Editing a nanobody against a Jupbevirus coat protein

Target, the coat protein from Jupbevirus: MAIANVVIADATPVTPVNHTFVPIADGKNMRWINDTGAQTLAGQETLAVDVNRSVNAKEPHTSSLKIYDPVEILGVGGTYAVDHSCSSDVRFKFATNSTAQERLNQVRMTKNALTALETYLSGPIPWL

Starting nanobody, numbered sequentially along its chain: QVQLVESGGGLVQTGGSLRLSCAASGRTISDYAMGWFRQAPGKEREFVSSINWDGTVMFYANSVKGRFTISRDNAKNTVYLQMNSLKAEDTAVYYCAAAEEYDLGKLDPEDFDYWGQGTQVTVSS

The two are predicted to dock like this:
Amino acid sequence: MAIANVVIADATPVTPVNHTFVPIADGKNMRWINDTGAQTLAGQETLAVDVNRSVNAKEPHTSSLKIYDPVEILGVGGTYAVDHSCSSDVRFKFATNSTAQERLNQVRMTKNALTALETYLSGPIPWL
Amino acid sequence: QVQLVESGGGLVQTGGSLRLSCAASGRTISDYAMGWFRQAPGKEREFVSSINWDGTVMFYANSVKGRFTISRDNAKNTVYLQMNSLKAEDTAVYYCAAAEEYDLGKLDPEDFDYWGQGTQVTVSS
């Protein structure tokens, strides 16, 4: 099945910026890139979703969501390079005998927790 | 339990624009993912665009990317499809749809639980 272009809004104050991800692979290992404003291949944002289902009672089912957000800098001499990056990697492990409802609940609770804890997760070092 | 009514369709020349509206009643759409599908004569219903419950994630078919924009106004219980740079191949009946769960990568009609009656869009040269 073909996958669609994904536009995801960020939290930029006043007017959130939309990030447009264009699909480059589908199936169980879905991949998108956002090359808007990227000067190099390494400077592209990426979005990845992997779905793996085990037939083995000793290995869990897994699903993952990964976002990579590099920042480029123009160096002396006019060459762009990645200066730094942020990334997220969310991985779900499900028992091989888990029900569809149990797996959905696991994902939903994670979504709700991220919403509730957003400021804490993105904030400065909490022990100060 | 949610009823969806599309409006804004009509006849327009190529290169023109239309804005479709989908008014919901019965329940607030703030809990639903919303989508637009279209069906041309003799063809299967195809995905156009969808948007998550708070409007922070949007999906677009390749055929409409850059020309169509989906949006929602949860306070007015309404979803919109702004269609620009219209082409003859955009001629179809456009359907609004709602889903209680939104599954990335399954953008088929079966992923949506509630449907409107459709509104005709005809693009002439």

All structures and binding outcomes here are computed predictions, not measurements.

1. Problem: Might the M58I variant be expected to bind the target more poorly? Solution: Yes, far poorer binding is expected. In the template (the best design so far), binder Met58 in CDR2 lies against target Val7, and their backbones share a hydrogen bond. With isoleucine, the nanobody cannot be placed reliably on the target. A side chain that branches next to the backbone may fit here less easily than flexible methionine.

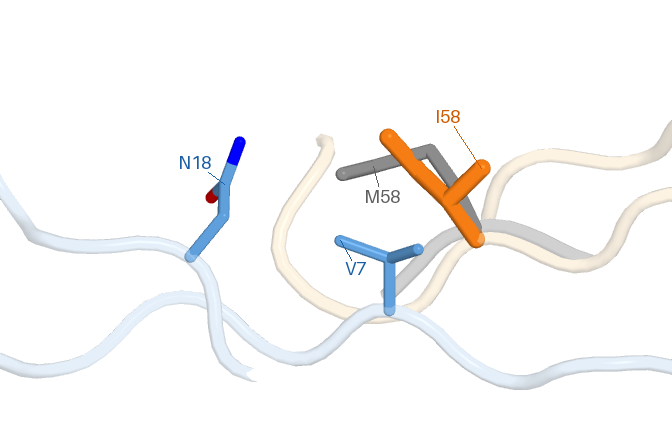
M58I is laid onto the template's pose, with the old side chain gray, the new one orange, and target Val7 and Asn18 blue. Each close-up shows one of several predicted models, with close polar atoms joined by dashes; a bond that most other predictions lack is treated as absent in the text.

2. Problem: Is complex formation with the target favoured or disfavoured by F59H? Solution: Strongly disfavoured, by prediction. Binder Phe59 in CDR2 covers target Ala4 and Val6, whereas the histidine variant yields no dependable complex. These small nonpolar side chains probably suit a phenyl ring better than a smaller, more polar imidazole.

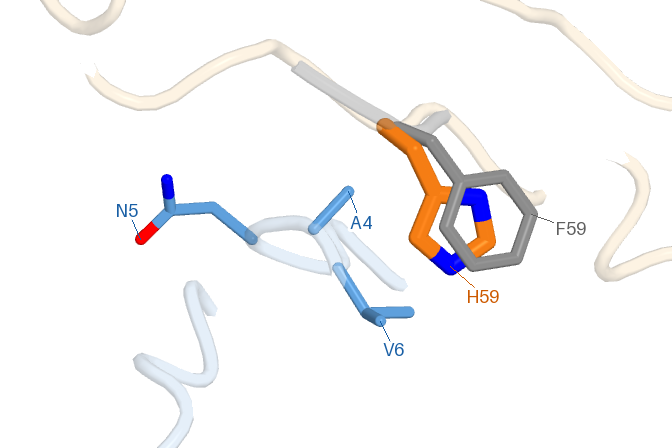
F59H is laid onto the template's pose beside target Ala4, Asn5 and Val6.

3. Problem: If G105R were made, would binding to the target suffer? Solution: Yes, predicted binding would suffer. Binder Gly105 in CDR3 only grazes target Met1, and with arginine the binding arrangement becomes uncertain. A long, charged side chain may be poorly matched to these largely nonpolar surroundings.

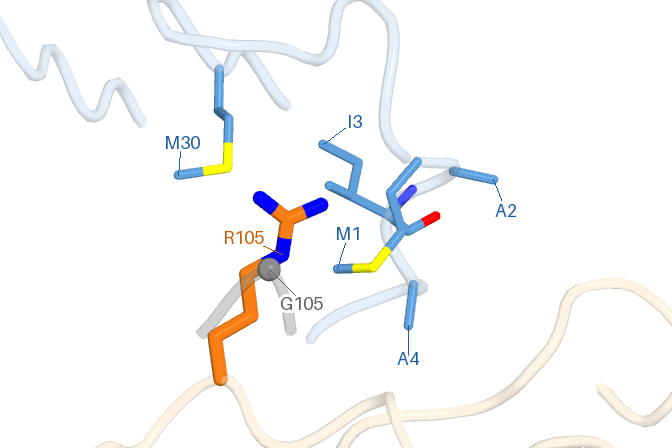
G105R is laid onto the template's pose beside target Met1, Ala2, Ile3, Ala4 and Met30.

4. Problem: Might the T56I variant be expected to bind more poorly? Solution: Yes, much weaker binding is expected. Binder Thr56 in CDR2 pairs with target Ala9 through a main-chain hydrogen bond, while the variant has no trustworthy placement. Isoleucine could in principle keep that bond, so the contact alone does not explain the loss.

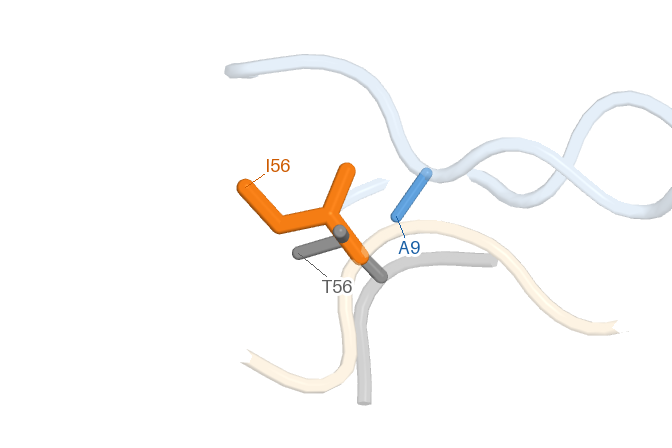
T56I is shown with target Ala9.

5. Problem: Is complex formation favoured or disfavoured by M58W+E101A? Solution: It is predicted to be heavily disfavoured. Binder Met58 rests on target Val7, while binder Glu101 in CDR3 has no lasting partner on the target. The variant's own contacts cannot be assigned. A bulky indole might disturb the backbone pairing at Val7, but neither edit is tested alone.

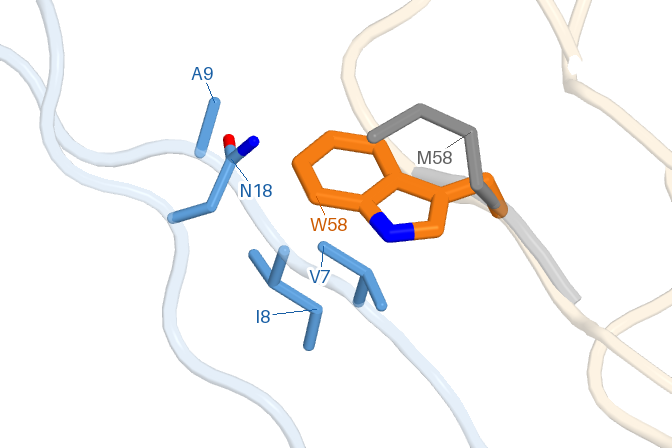
M58W is laid onto the template's pose beside target Val7, Ile8, Ala9 and Asn18.

6. Problem: If V57R were made, would binding suffer? Solution: Yes, modelled binding would suffer greatly. Binder Val57 in CDR2 makes a nonpolar contact with target Ile8, and no convincing complex emerges with arginine. Either the added length or the charge could be responsible.

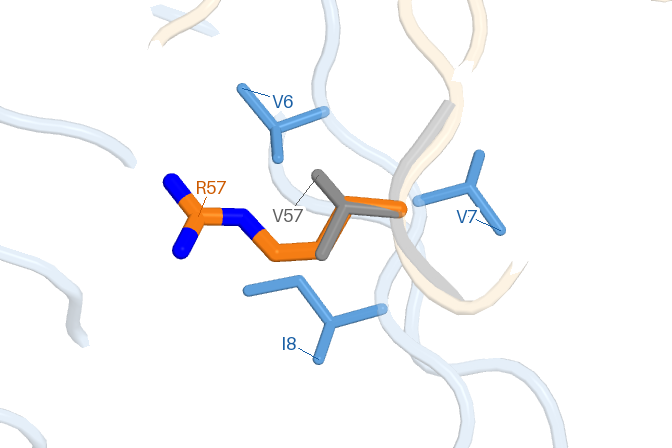
V57R is laid onto the template's pose beside target Val6, Val7 and Ile8.

7. Problem: Might the M58W+K106M variant be expected to bind more poorly? Solution: Yes, far poorer binding is expected. Binder Lys106 in CDR3 has no persistent target contact, unlike Met58 at target Val7, and the variant's position on the target is unresolved. Both tryptophan variants lose, as does M58I, which suggests that position 58 prefers methionine, although the accompanying edits may contribute.

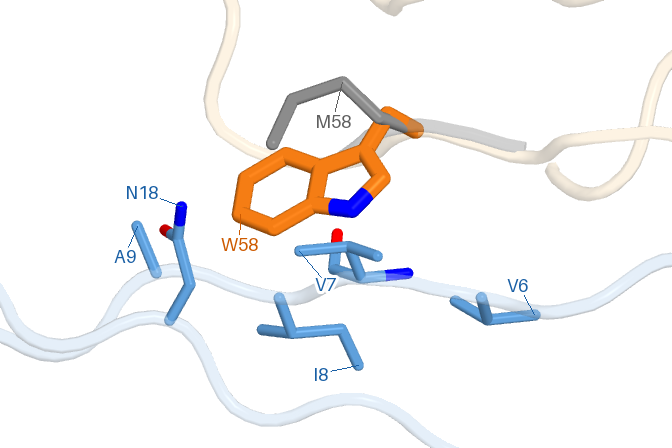
M58W is laid onto the template's pose beside target Val6, Val7, Ile8, Ala9 and Asn18.

8. Problem: Is complex formation favoured or disfavoured by V57M? Solution: Strongly disfavoured in the predictions. The fit of binder Val57 against target Ile8 gives way to an uncertain arrangement. Methionine is uncharged yet loses heavily, like arginine, so this position probably needs the short, branched shape of valine, which also suits an extended backbone.

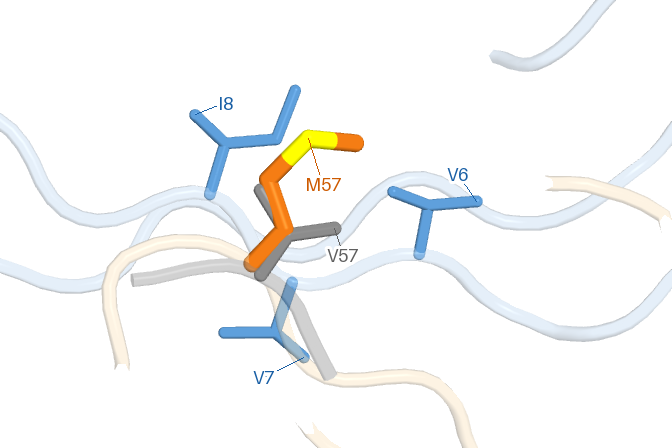
V57M is shown with target Val6, Val7 and Ile8.

9. Problem: If E101P+K106S were made, would binding suffer? Solution: Yes, computed binding would fall sharply. Neither binder Glu101 nor Lys106 steadily engages the target, and the variant cannot be positioned with confidence, so contacts offer no explanation. Proline might force CDR3 into a different shape, but its effect cannot be separated from that of K106S.

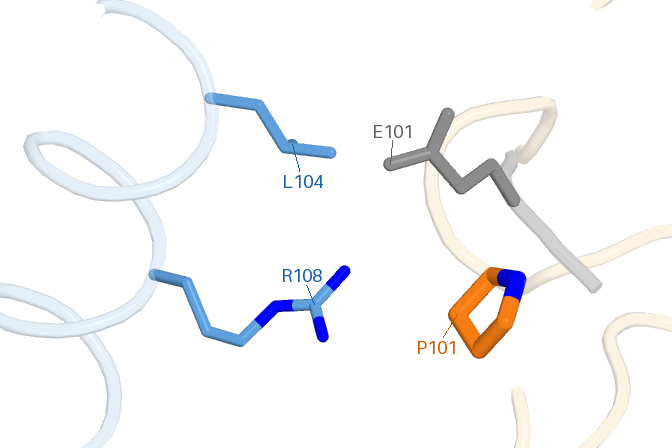
E101P is laid onto the template's pose beside target Leu104 and Arg108.

10. Problem: Might the G105F variant be expected to bind more poorly? Solution: No; it is expected to bind better. Where binder Gly105 merely brushes target Met1, Phe105 settles against both Met1 and Met30 of the target. Methionine side chains fit well around aromatic rings, and the loss with arginine suggests that bulk helps here when it is nonpolar. This variant replaces the starting design as the template.

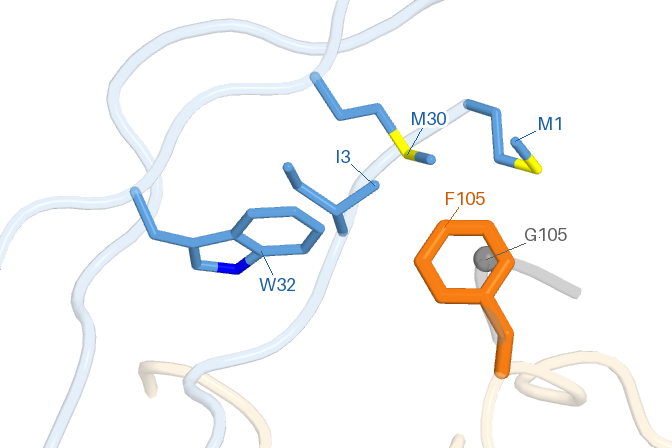
G105F is shown with the old binder laid onto the new pose, beside target Met1, Ile3, Met30 and Trp32.

11. Problem: Is complex formation favoured or disfavoured by Y102E? Solution: Neither; predicted formation is about the same. Binder Tyr102 in CDR3 leans on target Arg108, whereas Glu102 forms a salt bridge with target Lys111. One interaction with this basic patch seems to substitute for the other. The template keeps Tyr102.

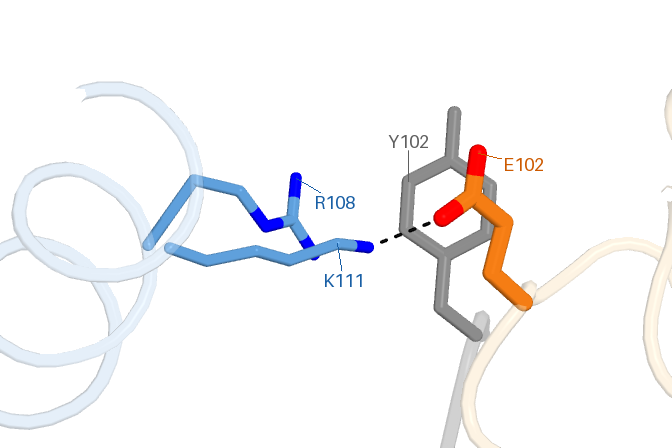
Y102E is shown with target Arg108 and Lys111.

12. Problem: If W53S+D111T were made, would binding suffer? Solution: No, predicted binding would actually improve. Binder Trp53 in CDR2 only skims target Lys111, and Ser53 holds no steady contact. Binder position 111 in CDR3 has none as either aspartate or threonine. Elsewhere, binder Phe105 loses its packing with target Met1, and binder Leu107 with target Ala4. These changes do not account for the gain, and neither edit can be credited alone. Both enter the template.

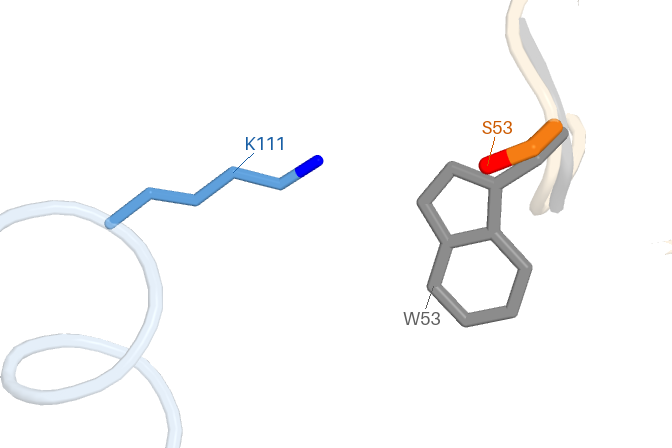
W53S is shown with target Lys111.

13. Problem: Might the A99G variant be expected to bind more poorly? Solution: No; better binding is expected. Binder position 99 in CDR3 has no stable target contact before or after, but binder Leu107 regains its contact with target Ala4. Glycine may give the loop the freedom to seat that leucine. A99G joins the template.

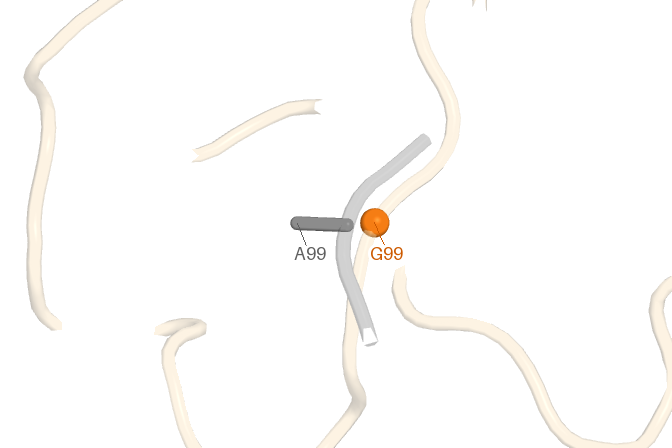
A99G is shown with no target residue near enough to be drawn.

14. Problem: Is complex formation favoured or disfavoured by F105L? Solution: Neither; modelled formation is largely unaffected. In this comparison, binder Phe105 lies against target Met1 and Met30, while Leu105 scarcely reaches them, and binder Leu107 also loses its packing with target Ala2. The thinner contacts do not explain the even result, though a smaller nonpolar side chain may suffice. The template keeps Phe105.

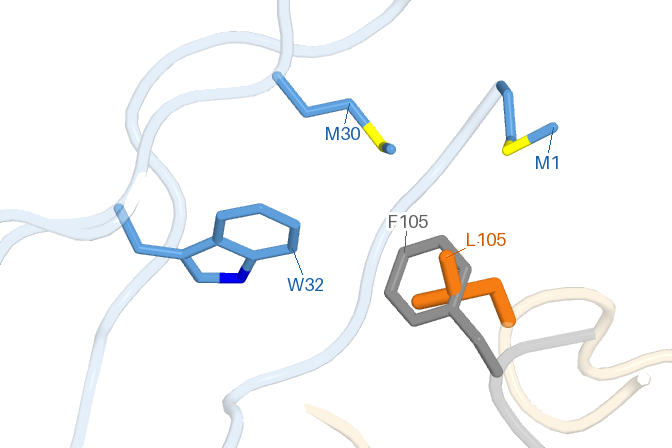
F105L is shown with target Met1, Met30 and Trp32.

15. Problem: If L107D were made, would binding suffer? Solution: Yes, predicted binding would suffer severely. Binder Leu107 in CDR3 covers target Ala2 and Ala4, whereas Asp107 makes only a glancing contact with target Met1. Alanine methyl groups offer a carboxylate no partner, so the edit probably gives up nonpolar packing for nothing in return. The template keeps Leu107.

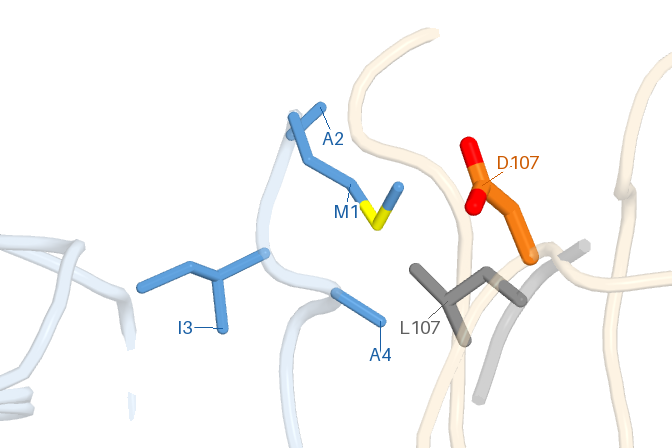
L107D is shown with target Met1, Ala2, Ile3 and Ala4.

The best design overall carries W53S+A99G+G105F+D111T: QVQLVESGGGLVQTGGSLRLSCAASGRTISDYAMGWFRQAPGKEREFVSSINSDGTVMFYANSVKGRFTISRDNAKNTVYLQMNSLKAEDTAVYYCAAGEEYDLFKLDPETFDYWGQGTQVTVSS

It is predicted to bind far better than the starting nanobody, and its interface is modelled with moderate confidence.

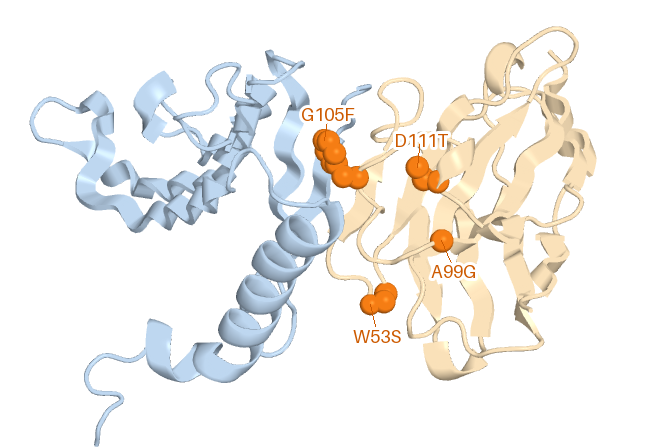
The whole final complex shows the target in pale blue, the binder in pale orange, and the side chains that differ from the start as orange spheres.

The predictions favour a binder that runs alongside the target's N-terminal strand. Binder Thr56, Met58 and framework Tyr60 pair backbone to backbone with target Ala9, Val7 and Asn5, respectively. Binder side chains then cover this stretch: Val57 meets target Ile8, Met58 and Tyr60 meet target Val7, Phe59 meets target Ala4 and Val6, and framework Lys65 meets target Asn5. Shape appears to matter closely here. Small polar threonine at 56, compact valine at 57, flexible methionine at 58 and nonpolar aromatic phenylalanine at 59 are preferred over every replacement tried.

In CDR3, the predictions favour nonpolar side chains: phenylalanine or leucine at 105, near target Met1 and Met30, and leucine at 107, against target Ala2 and Ala4. Position 102 accepts tyrosine or glutamate, while A99G and the pair W53S+D111T seem to help indirectly. The changes to avoid, by these predictions, are substitutions at binder positions 56 to 59, charged residues such as arginine at 105 or aspartate at 107, and the combination E101P+K106S.